Mutating a minibinder against a Fido domain protein

The target is a Fido domain-containing protein from Cytophagales, and the sequence here may be one domain of it. Its site is a broad surface of helices and loops, mixing hydrophobic patches with charged residues, which a 63-residue helical minibinder engages. All structures are predicted, and the changes in binding are computed from them rather than measured.

Target sequence: MGHYTDAPGDNLLGLTDRHLLDEAEAEGLIRAENYLYDLPEETEFTVALLLDLHRVAFGRVYEWAGHYRRSNPNVGDFLPPAFQQVPTLLYQFAEEVQHRQQSTRTEAELAALLAYAHHRFVAIHPFTNGNGRTARLLTNFLAFRYGYQEVELYQRAAGEGREVYLHAIKAGNSLDYRALEQLISTQLRLFAA

Starting binder: MSRAYEFLKENSPEAIAGMTEEEVDAAQEEYKQEKKSNKGEVYERILDEIRSDNSSDEDAWFR

In silico complex, binder last:
């Protein structure tokens, strides 16, 4: 019985109405998106940035925001790294993203950067919850920094879009990013003039 | 220094043809300002995603 779940009744706002909680979460994600886009151009992609982003997104609603998980839940059939490894793995992740940012020169390399950043973050699973939503924000922030619109990686609702994404993420669990890179590549669009 | 300008100049020069770095920065700022709408299209998109919940145990990849 080691799984940790985010129950609706465990929030800082005392909300029991799912609709009100959903709205509070949406407001938090808007704040997080604005936080990212307002960062100075020279801001480094660091662990501190990732923790602050998660705290901005979820900190008004959930006490776990901005803190590493202390349990080892499954994500579907995937078992993320033991929680004791998360600080080291997230540091290595942030360094790898910084390194790739310095060597990304083509659209194919950008798709690879975005696939790596997205998949590696959700696979490390650093927080109790909000890992998927945070990865989405990071992916789109990186795309924005290169002049591209948001990438619509998935549809959470049941359907083909969901299944294509799940296939791509699971392939990434075996270090095969080709499907995720292809999914991203088909959706890279320059920002409007 | 604009990462978007330098990347696009190298990879999609026709997309920014005739634009200065300052003009690319302004377009990027305009895009950013459009996304900062509260209670608008961005809010509804985020809320729709939150409410697209699925009972599958694989929904954890999305949360």
């Amino acid at each position: 019985m080691g799984h940790y779940t985010d129950a609706p009744g465990d929030n800082l706002l005392g909300l029991t109405d799912r609709h009100l909680l959903d709205e509070a979460e949406a407001e938090g994600l808007i704040r997080a998106e604005n936080y990212l886009y307002d960062l100075p151009e020279e801001t480094e992609f660091t662990v501190a940035l990732l923790l602050d982003l998660h705290r901005v997104a979820f900190g008004r609603v959930y006490e776990w925001a901005g803190h590493y998980r202390r349990s080892n839940p499954n994500v579907g059939d995937f078992l993320p790294p033991a929680f004791q490894q998360v600080p080291t793995l997230l540091y290595q992740f942030a360094e790898e993203v910084q390194h790739r940012q310095q060597s990304t020169r083509t659209e194919a390399e950008l798709a690879a950067l975005l696939a790596y950043a997205h998949h590696r973050f959700v696979a490390i699973h650093p927080f109790t919850n909000g890992n998927g939503r945070t990865a989405r924000l990071l992916t789109n922030f990186l795309a924005f920094r290169y002049g591209y619109q948001e990438v619509e990686l998935y549809q959470r609702a049941a359907g083909e879009g969901r299944e294509v994404y799940l296939h791509a993420i699971k392939a990434g669990n075996s270090l095969d990013y080709r499907a995720l890179e292809q999914l991203i590549s088909t959706q890279l669009r320059l920002f409007a003039a | 220094m604009s990462r978007a300008y330098e990347f696009l100049k190298e990879n999609s020069p026709e997309a920014i043809a005739g634009m200065t770095e300052e003009e690319v920065d302004a377009a990027q700022e305009e895009y950013k300002q459009e996304k900062k709408s509260n209670k608008g299209e961005v809010y509804e998109r985020i809320l729709d995603e939150i409410r697209s919940d699925n009972s599958s145990d694989e929904d954890a990849w999305f949360r």

Each design is made from the current lead, initially the starting binder, and compared with it.

1. What does A27L do in the binder's second helix? It is predicted to improve binding, and this design becomes the current lead. Both alanine and leucine rest against target F191, but the larger leucine probably covers the aromatic ring better. Binder K35 loses its salt bridge to target E33.

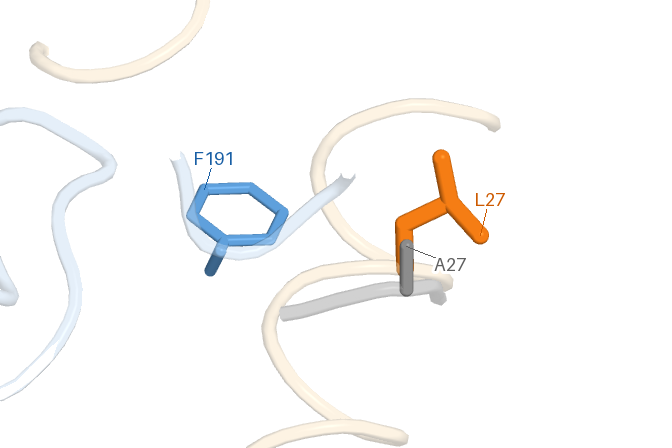
A27L beside target F191, with the old side chain gray, the new one orange and the target blue. These views use one predicted model apiece and draw its polar contacts as dashes; the description keeps to bonds found in a majority of the models.

2. How does K35M/E58D fare? Predicted binding is about the same, so neither mutation is kept. In the second helix, methionine gives up the lysine's salt bridge to target E150. In the fourth, aspartate preserves the glutamate's contact with target L166 and its pairing with K170.

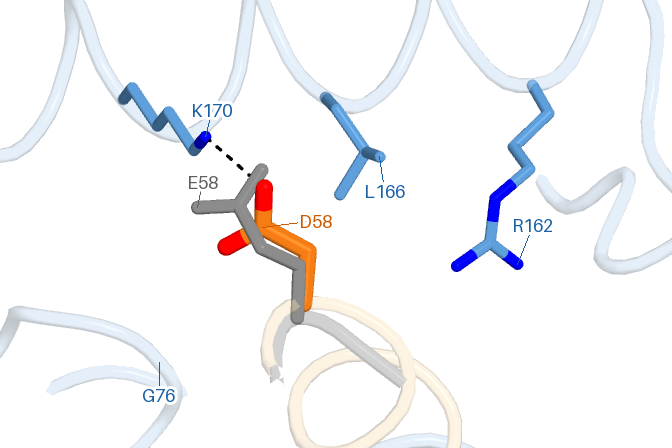
E58D with target G76, R162, L166 and K170.

3. What about S12H/Q28H? This is a better predicted binder, and both mutations carry forward. In the loop after the first helix, serine only grazes target E107 and L190, whereas histidine lies against both and hydrogen-bonds to E107. Binder H28 retains the glutamine's contacts with target F144 and F191. That points toward H12, although neither mutation is tested alone.

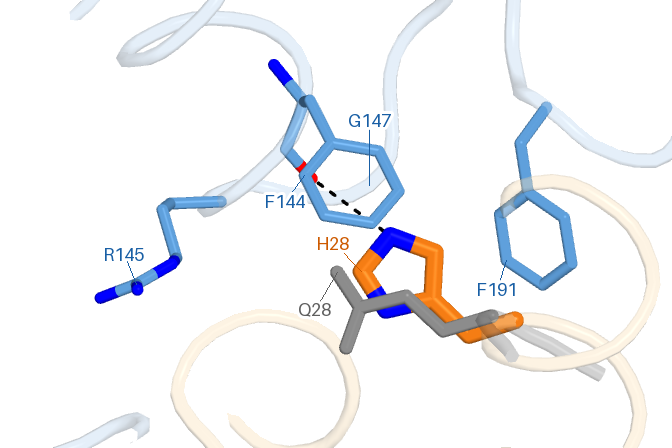
Q28H among target F144, R145, G147 and F191.

4. Does L8V/F62A make a difference? It is expected to have little effect, and the current lead stays. Binder position 8 shifts from target Y148 and F191 to L190. Alanine at 62 keeps target Y154 and makes a backbone hydrogen bond to R136, but loses R156, R162, Y165 and L166. The contacts do not readily explain why losing the ring costs so little.

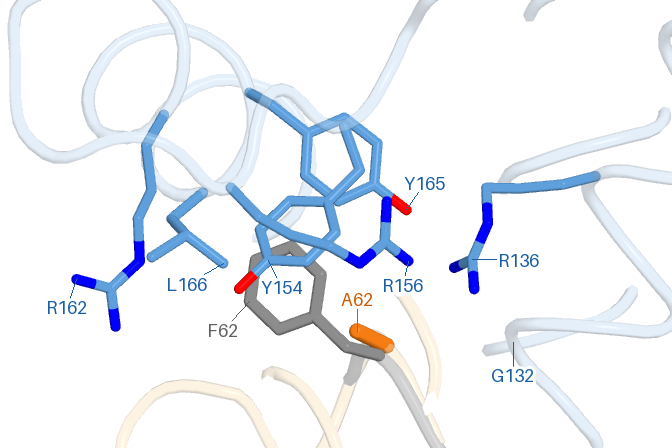
F62A with target R136, Y154, R156, R162, Y165 and L166.

5. What happens with I46L in the third helix? Predicted binding hardly moves, and the mutation is dropped. Leucine keeps the isoleucine's contacts with target A26 and L29 and adds I30, but reshaping a hydrophobic side chain of the same size seems to offer little.

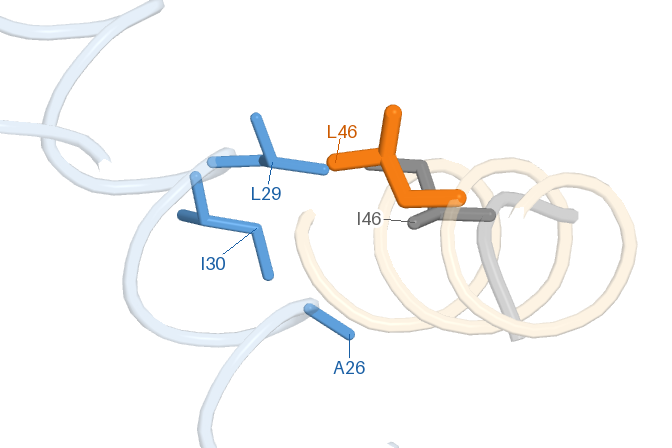
I46L beside target A26, L29 and I30.

6. How does V42R/I46F/D48E/D53G, all in the third helix, compare? It is predicted to improve binding and becomes the current lead. Where valine scarcely reaches the target, R42 lies against I30, pairs with E33 and hydrogen-bonds to N34. Binder F46 extends beyond target A26 and L29 to I30, E33 and L137. Binder E48 forms a salt bridge to target R156 that the shorter aspartate lacks, while G53 gives up a faint contact with that arginine. Fuller packing and complementary charges plausibly contribute, but their shares cannot be separated.

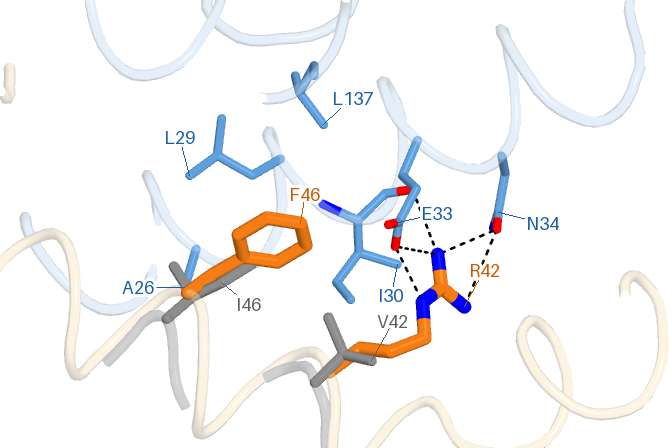
I46F and V42R with target A26, L29, I30, E33, N34 and L137.

7. What comes of E48L/D59N? The design is a comparable predicted binder and is set aside. Leucine still touches target R156 without the salt bridge, and asparagine replaces the aspartate's salt bridge to target R162 with a hydrogen bond. Neither negative charge appears essential.

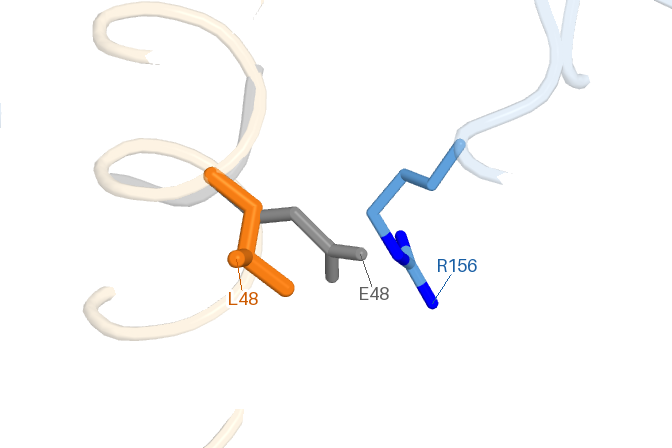
E48L next to target R156.

8. Does Y43H change anything? It is expected neither to help nor to hurt, so tyrosine stays. Tyrosine lies along target E23, A26 and E27, while histidine hydrogen-bonds to both glutamates. Losses elsewhere, including binder E48's salt bridge, may offset those bonds.

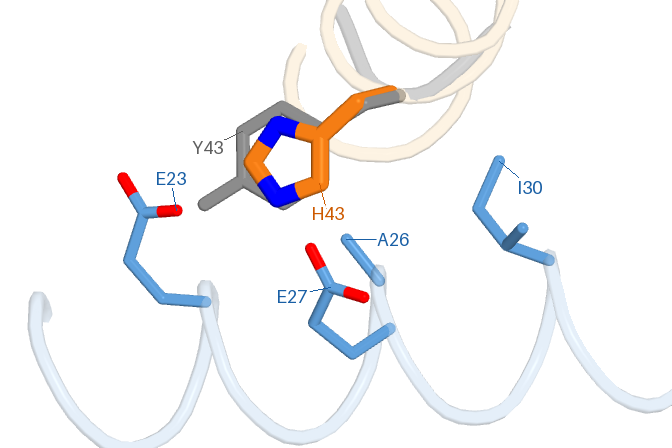
Y43H with target E23, A26, E27 and I30.

9. What does S2R do near the binder's N terminus? Predicted binding is essentially unchanged, and serine remains. Arginine turns a glancing contact with target E41 into a closer one, but forms no salt bridge despite the opposite charges.

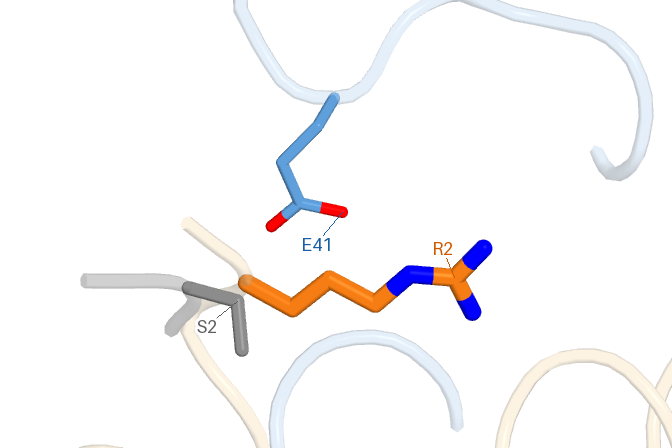
S2R beside target E41.

10. And E48W? It too leaves predicted binding about level and is not adopted. Tryptophan trades the salt bridge with target R156 for packing against both Y154 and R156. As with leucine, a side chain that reaches this arginine seems acceptable without a charge.

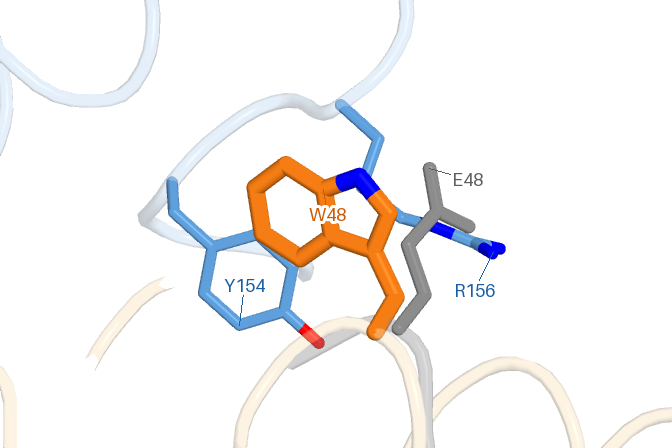
E48W with target Y154 and R156.

11. How does S2F/I50Q/N54H/E58A turn out? It is a poorer predicted binder and is discarded. Glutamine at 50 gains a hydrogen bond to target R133 but loses the isoleucine's hydrophobic contacts with A26 and L29. Alanine at 58 loses the salt bridge to target K170, though it also removes a like charge near D77. Binder F2 meets target Y146, and position 54 still makes no lasting contact. The losses at 50 and 58 are plausible causes, but neither is isolated.

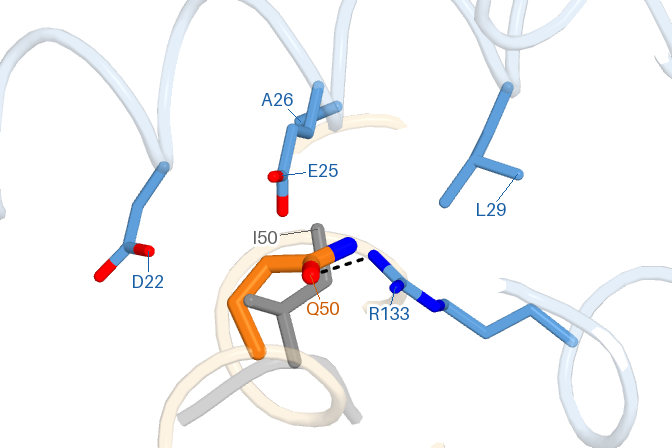
I50Q among target D22, E25, A26, L29 and R133.

12. What is the effect of R45H? It is predicted to be roughly neutral, leaving the current lead in place. Histidine removes a positive charge near target R156 and settles against Y154. Meanwhile, binder R42 exchanges target I30 and N34 for a salt bridge with E150, so gains and losses may cancel.

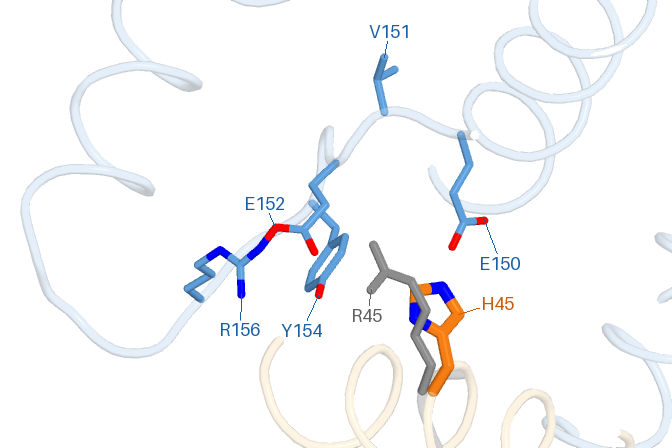
R45H with target E150, E152, Y154 and R156.

13. Where does L8M/R51I land? It is a similar predicted binder and is not retained. Methionine keeps target F191 and swaps Y148 for L190. Isoleucine forfeits the arginine's hydrogen bonds to target H19 and salt bridge to D22, suggesting that this polar network adds little overall.

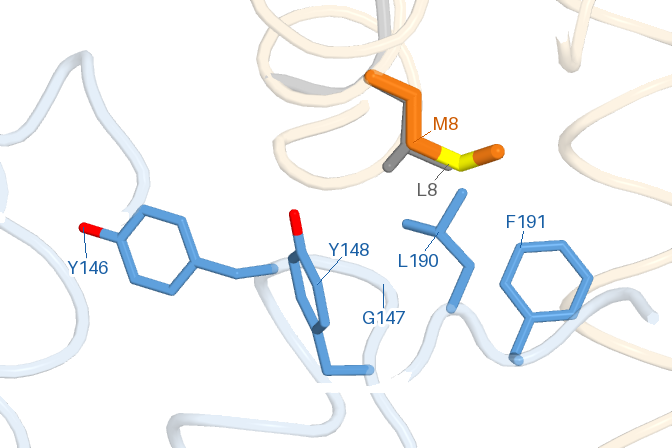
L8M with target Y146, Y148, L190 and F191.

14. What follows from R3K/L27F/K36E/R51W? It is predicted to impair binding severely, and the current lead stands. Lysine at 3 loses the arginine's hydrogen bond to target Y146 and contact with R145. Glutamate at 36 loses target Y37 and the salt bridge to D38, putting an acid where a base complements the target. Binder F27 touches target F191 and A192, while binder W51 stays against target H19 and D22 without the salt bridge. The charge reversal and R3K are reasonable suspects, though any of the four could contribute.

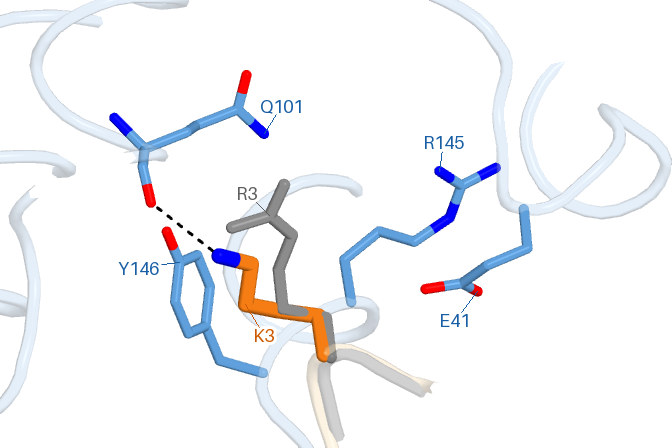
R3K among target E41, Q101, R145 and Y146.

15. Does K35I/E49R shift the balance? Little change in binding is expected, and neither mutation is kept. Isoleucine holds on to target Y37 but loses the salt bridge to E150, which binder R42 picks up. Arginine at 49 replaces attraction to target R136 with a like-charge encounter, perhaps compensated by its new salt bridge to E152.

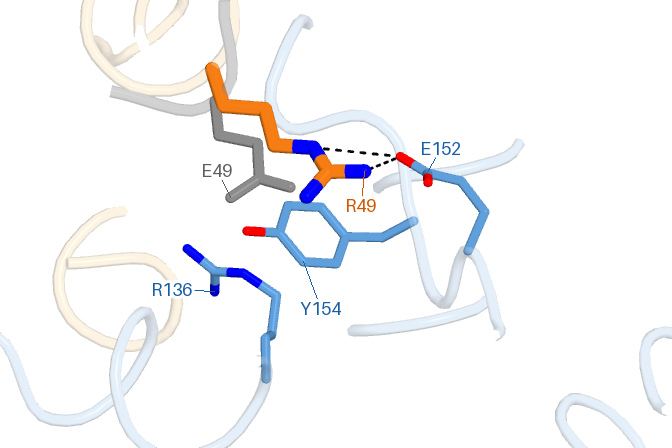
E49R with target R136, E152 and Y154.

16. What does L8T/R42M/F46L/L47F bring? It is expected to hurt binding and is rejected. Threonine loosens the hold on target Y148 and F191, and methionine lacks the arginine's polar bonds to target E33 and N34. Leucine at 46 retains only target L29 and I30, while phenylalanine at 47 loses target A26. Weaker packing and lost polar bonds probably combine, with no single mutation shown to be responsible.

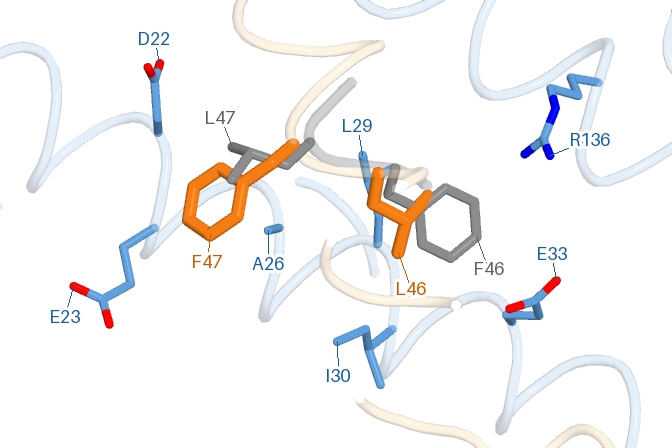
F46L and L47F with target D22, E23, A26, L29, I30 and E33.

The best overall is design 6, which carries S12H/A27L/Q28H/V42R/I46F/D48E/D53G. It is a far better predicted binder than the start, and its interface is modelled with confidence.

Final binder: MSRAYEFLKENHPEAIAGMTEEEVDALHEEYKQEKKSNKGERYERFLEEIRSGNSSDEDAWFR

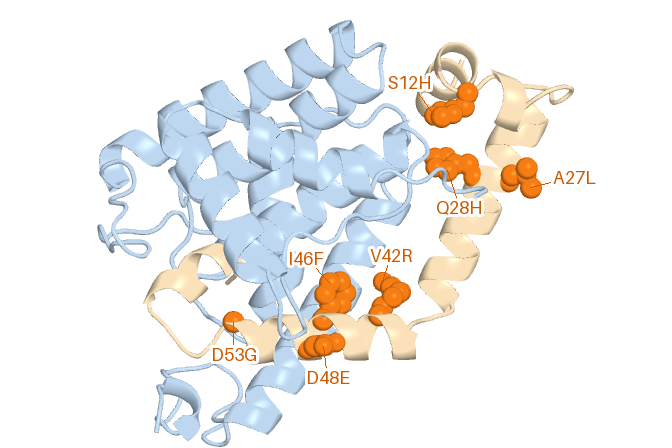
The final complex, with the target pale blue, the binder pale orange and side chains that differ from the start as orange spheres.

So what does this target want from a binder? The predictions favor good coverage of its hydrophobic patches. The clearest case is leucine at binder position 27 against target F191. Combined mutations also support an aromatic ring at 46 and aliphatic side chains at 47 and 50, around target A26. Binder F7, Y31 and W61 pack extensively too, but are untested.

Among polar residues, the favored designs have histidine at 12 facing target E107, arginine at 42 facing E33 and N34, lysine at 36 facing D38, and arginine at 3 facing Y146. Binder positions 35, 43, 45, 48, 49 and 62 tolerate the substitutions tried. The predictions argue against combinations that shrink the ring at 46 while removing the charge at 42, make 50 polar while removing the acid at 58, or reverse the charge at 36 while replacing R3.